The target is a zinc-containing ferredoxin from Archaea.

Target sequence: MPIDPDFQKNRQVAGEHNSHKVWGPVEPPKKLGIHGTNVAVDWDVCTGDGVCIDVCPVSLYDWADAPEHPTSEKKSDPAREPDCIQCLACEMQCPTAAIKITPP

Starting antibody Fv, numbered sequentially along each chain: VH: EVQLVESGAEVKKPGSSVKVSCMASGGTETFVVDSWVRQAPGQGLEWMGGIISHVDYPNYAQKFQGRVTITADASTSTVYMELSSLRSEDTAVYYCARSSEGEKGSYDFLSYMVWGQGTTVTVSS VL: QSALTQPASLSGSPGQSITISCSGSSSDGRDYRYISWYQQHPGKAPKLIIYDNSKRASGVSDRLSGSKSGTTASLTISGLQAEDEADYYCSSSKNILTWVFGGGTKLTVL

Every structure here, and every rise, fall or lack of change in affinity, is a computed estimate rather than a measurement.

## Variant 1: CDR-H3 and CDR-L1

Heavy-chain G105D with light-chain R33S leaves predicted affinity about the same. The short serine gives up the arginine's packing and salt bridge with target D54, while the new aspartate only grazes target P95. Either that salt bridge is dispensable here or the two substitutions offset each other. The starting design remains the template.

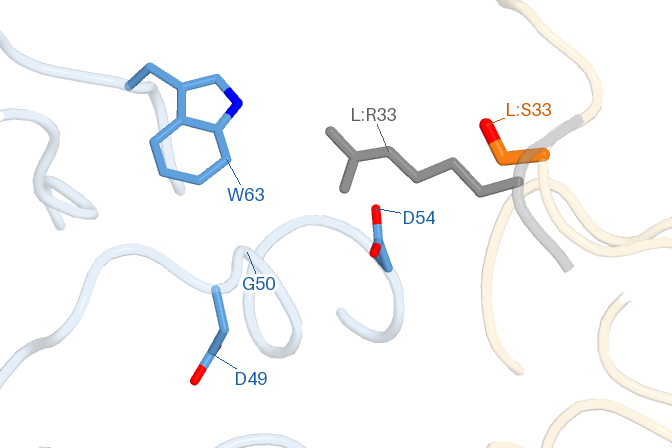
Light-chain R33S near target D49, G50, D54 and W63, with the old side chain gray, the new one orange and target residues blue. Here and below, any dashes link polar atoms that lie close in one sampled model; some don't hold up in repeat predictions, and the text doesn't count them.

## Variant 2: CDR-L1 and CDR-L3

Light-chain Y34M and N95H together are expected to hurt. Methionine has no hydroxyl, and both the tyrosine's hydrogen bond and its packing with target D54 disappear. Histidine keeps the asparagine's contacts with target V55, C56 and P57, and heavy-chain L110 gains one with target V55. The lost tyrosine is the more visible cause, though neither substitution is tested alone.

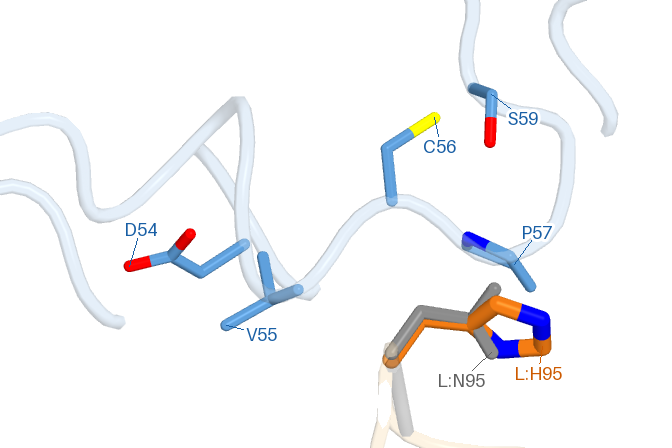
Light-chain N95H beside target D54, V55, C56, P57 and S59.

## Variant 3: CDR-H2 and CDR-L3

Predicted affinity is far lower with heavy-chain V55N and light-chain N95F. The variant cannot be placed reliably on the target, so its contacts are unknown. In the template, the valine rests on target C87 and the asparagine fits against target V55, C56 and P57. Making the first position polar or crowding the second could each spoil the fit.

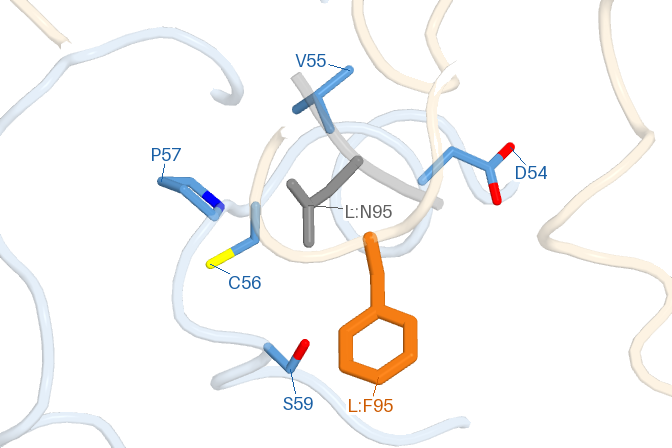
Light-chain N95F laid onto the template's pose, near target D54, V55, C56, P57 and S59.

## Variant 4: CDR-H2 and CDR-L3

Combining heavy-chain Y57H with light-chain I96F lowers predicted affinity. The smaller histidine still reaches target I85 but no longer V58. Phenylalanine stays against target V55 and P57, yet loses the isoleucine's contact with target A89 and its backbone hydrogen bond to target V55. Other contacts with target D54, C56 and C87 also fade, suggesting a wider loosening.

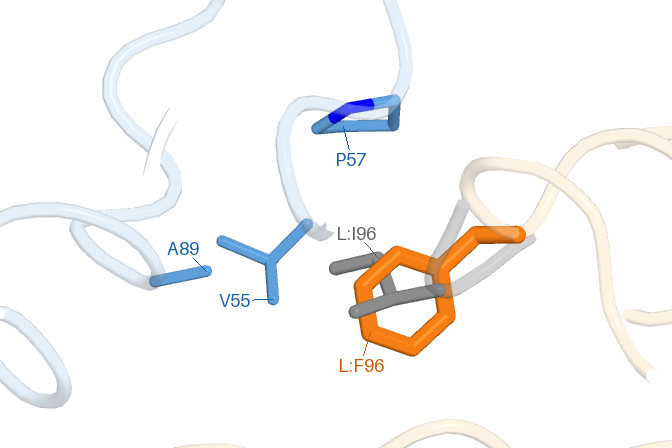
Light-chain I96F with target V55, P57 and A89.

## Variant 5: CDR-H2 and CDR-H3

Heavy-chain I52N plus G102L is expected to hurt badly. No dependable pose emerges. The template's isoleucine lies against target P57 and C87, a nonpolar surface that probably suits an amide poorly. Leucine also adds bulk where glycine only skims target Q93, so either substitution could contribute.

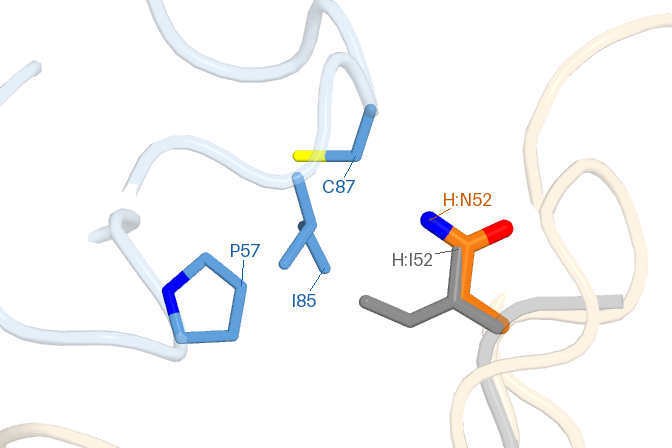
Heavy-chain I52N laid onto the template's pose, near target P57, I85 and C87.

## Variant 6: CDR-H3

With heavy-chain E101I and E103K, predicted affinity is higher. Glutamate 101 lay against target M92; isoleucine offers that methionine a nonpolar partner and also reaches target Q93. The new lysine only brushes target Q93, but neighboring heavy-chain K104 now leans on that residue and hydrogen-bonds to the backbone of target C94.

Heavy-chain F109 gains contact with target V51, while some packing at target D54, V55 and C87 is lost. Better seating of the loop, perhaps aided by shedding negative charge near an acidic target, may explain the net gain. This variant becomes the template.

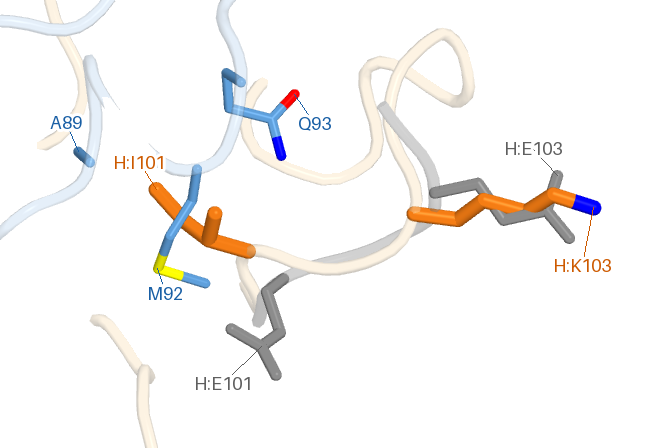
Heavy-chain E101I and E103K with target A89, M92 and Q93.

## Variant 7: CDR-H3

Heavy-chain G102D and Y107F make little difference to predicted affinity. Phenylalanine settles against target V51, which the tyrosine only grazed. The glycine's backbone hydrogen bond to target Q93 disappears, but heavy-chain K103 forms one instead. Heavy-chain K104 and F109 each lose some packing, so gains and losses seem to balance. The template is unchanged.

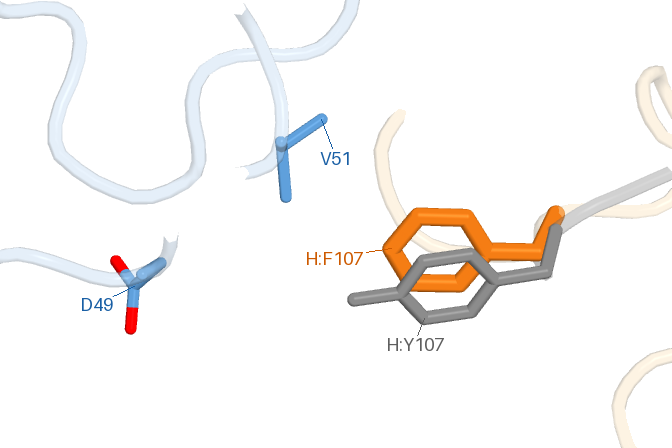
Heavy-chain Y107F near target D49 and V51.

## Variant 8: CDR-L3

Light-chain K94Y with N95I gives a much lower predicted affinity. Position 94 stays at the fringe of target D54, while isoleucine loses the asparagine's fit against target C56 and P57. Heavy-chain contacts with target A89 and Q93 also go, despite a new hydrogen bond from light-chain R33 to the backbone of target D49. Like variants 2 and 3, this suggests that position 95 favors a small amide.

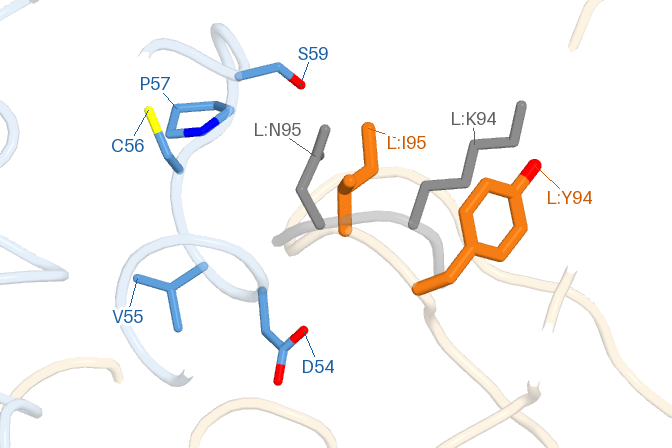
Light-chain K94Y and N95I with target D54, V55, C56, P57 and S59.

## Variant 9: CDR-H2 and CDR-L3

Pairing heavy-chain V55N with light-chain I96T is expected to hurt severely. Asparagine stays on target C87 and hydrogen-bonds to the backbone of target I85, but adjacent heavy-chain H54 loses both its packing and its hydrogen bond at target C87. Threonine hydrogen-bonds to the backbone of target V55 but no longer covers P57. The new polar contacts apparently cannot replace the original fit.

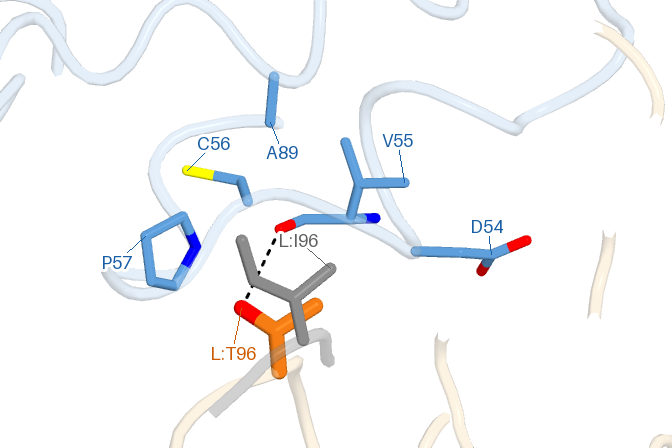
Light-chain I96T with target D54, V55, C56, P57 and A89.

## Variant 10: CDR-H3 and CDR-L1

Heavy-chain F109W and light-chain R33K together are expected to help. Tryptophan keeps the phenylalanine's contacts with target V55 and Q93 and trades target V51 for D54. Lysine retains the salt bridge to target D54 and adds packing against it. Closer enclosure of this aspartate may explain the gain, though the credit cannot be divided. Both substitutions join the template.

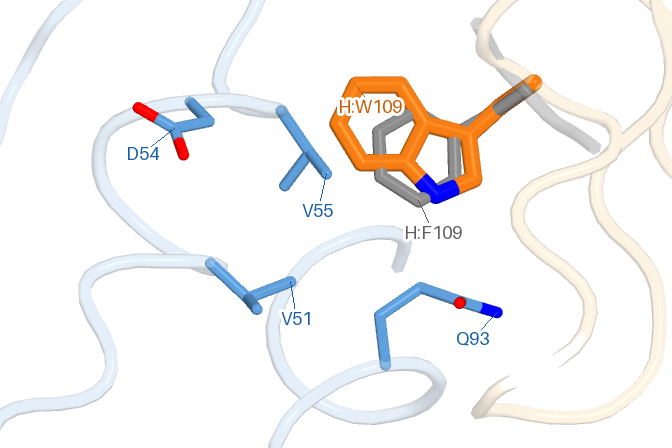
Heavy-chain F109W with target V51, D54, V55 and Q93.

## Variant 11: CDR-H3

Predicted affinity is essentially unchanged by heavy-chain K104R and S106P. Arginine stays against target P95 but loses the lysine's contact with target Q93, and a backbone hydrogen bond to target M92 replaces the bond to target C94. Proline comes just within reach of target Q93. This looks like an even exchange, and the template stays.

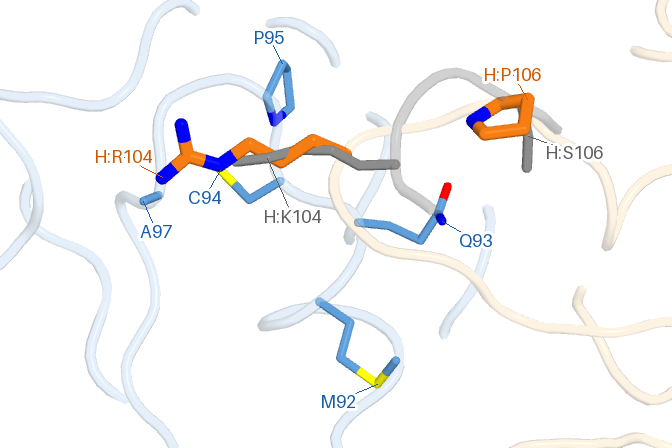
Heavy-chain K104R and S106P near target M92, Q93, C94, P95 and A97.

## Variant 12: CDR-H3

When heavy-chain S106P is paired with D108G, predicted affinity is lower. Neither original residue touches the target consistently, and the proline only skims target V51. The effect seems indirect: heavy-chain K104 slips off target Q93, while heavy-chain W109 and light-chain Y34 lose packing and a hydrogen bond, respectively, at target D54. Light-chain R30 gains a salt bridge there, apparently too little to compensate. Since variant 11 tolerates the proline, the glycine or the combination may reshape the loop.

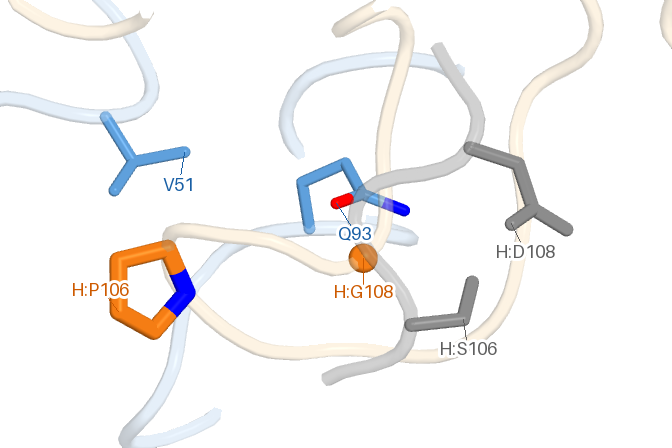
Heavy-chain S106P and D108G near target V51 and Q93, with the old binder laid onto the new pose.

## Variant 13: CDR-H2 and CDR-L1

Heavy-chain I52D with light-chain K33Q sharply lowers predicted affinity. The modelled pose is too uncertain to read. Aspartate would put a charge where isoleucine meets target P57, and glutamine cannot form a salt bridge with target D54. Variant 1 tolerates losing that bridge, whereas variant 5 also fares badly with a polar residue 52, so the aspartate is the likelier cause.

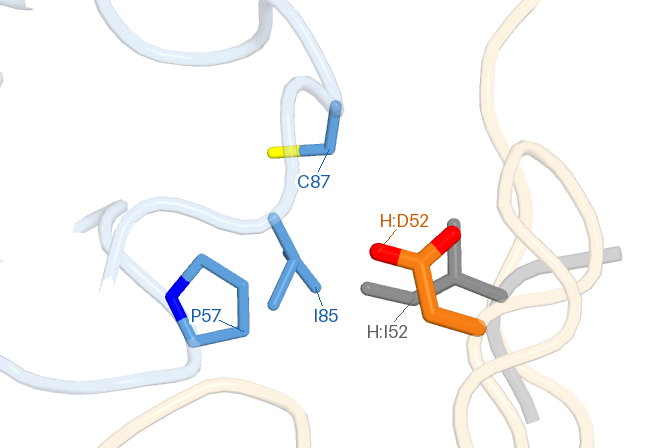
Heavy-chain I52D near target P57, I85 and C87.

## Variant 14: CDR-H3 and CDR-L3

Predicted affinity is much lower for heavy-chain K103L with light-chain L97Y. Position 103 still only brushes target Q93, and tyrosine meets target P57 as leucine did. However, light-chain N95 loses contact with target C56, and light-chain I96 loses its backbone hydrogen bond to target V55. The larger ring may displace its loop, but the contacts explain so large a drop only partly.

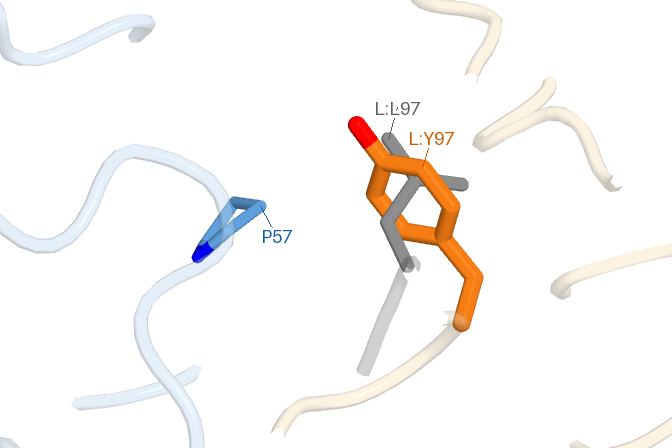
Light-chain L97Y beside target P57.

## Variant 15: CDR-H3 and CDR-L1

Heavy-chain W109Y plus light-chain K33H is expected to hurt. Tyrosine keeps target V55 and Q93 but does not reach D54. Histidine, shorter than lysine and mostly uncharged, loses the salt bridge and scarcely meets target D54. Both substitutions retreat from the same aspartate, which supports the reading of variant 10.

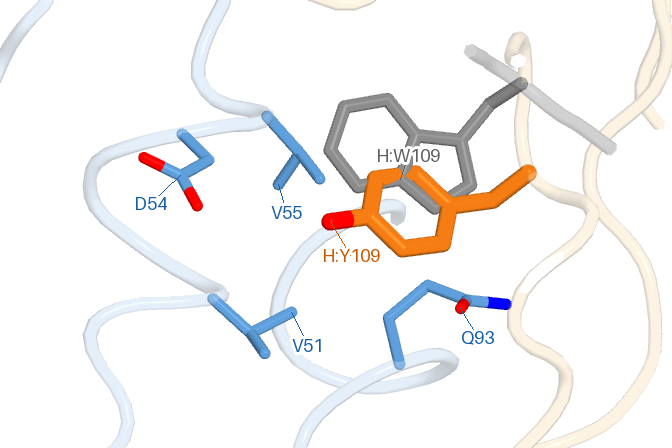
Heavy-chain W109Y with target V51, D54, V55 and Q93.

## The final design

Variant 10 is the best overall, with a confidently modelled interface and higher predicted affinity than the start. It carries heavy-chain E101I, E103K and F109W, and light-chain R33K.

Final sequence: VH: EVQLVESGAEVKKPGSSVKVSCMASGGTETFVVDSWVRQAPGQGLEWMGGIISHVDYPNYAQKFQGRVTITADASTSTVYMELSSLRSEDTAVYYCARSSIGKKGSYDWLSYMVWGQGTTVTVSS VL: QSALTQPASLSGSPGQSITISCSGSSSDGRDYKYISWYQQHPGKAPKLIIYDNSKRASGVSDRLSGSKSGTTASLTISGLQAEDEADYYCSSSKNILTWVFGGGTKLTVL

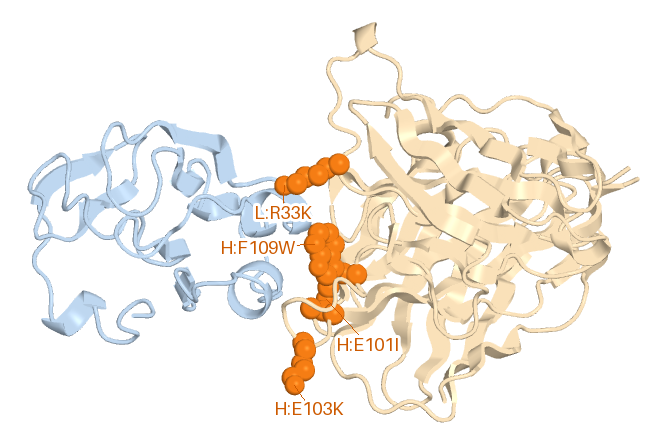
The final complex, with the target pale blue, the binder pale orange and side chains that differ from the start as orange spheres.

## What this target favors

Because substitutions come in pairs, single-position preferences are inferences. Around target V55, C56 and P57, the predictions favor a small amide at light-chain 95 and branched nonpolar side chains at light-chain 96 and 97 and heavy-chain 52. The neighboring target V58, I85 and C87 suit heavy-chain Y57, a nonpolar V55, and H54 with its hydrogen bond to the target backbone.

Target M92 and Q93 are best served by the nonpolar heavy-chain F31 and I101, with lysine or arginine at heavy-chain 104 reaching target P95. At target D54, the favored arrangement combines a large ring at heavy-chain 109, lysine at light-chain 33 and the hydroxyl of light-chain Y34.

The predictions argue against polar replacements at heavy-chain 52 and 55, bulky rings at light-chain 95 to 97, and trading nonpolar fit for extra hydrogen bonds. They also favor caution with loop residues such as heavy-chain D108, which may support the interface without touching the target.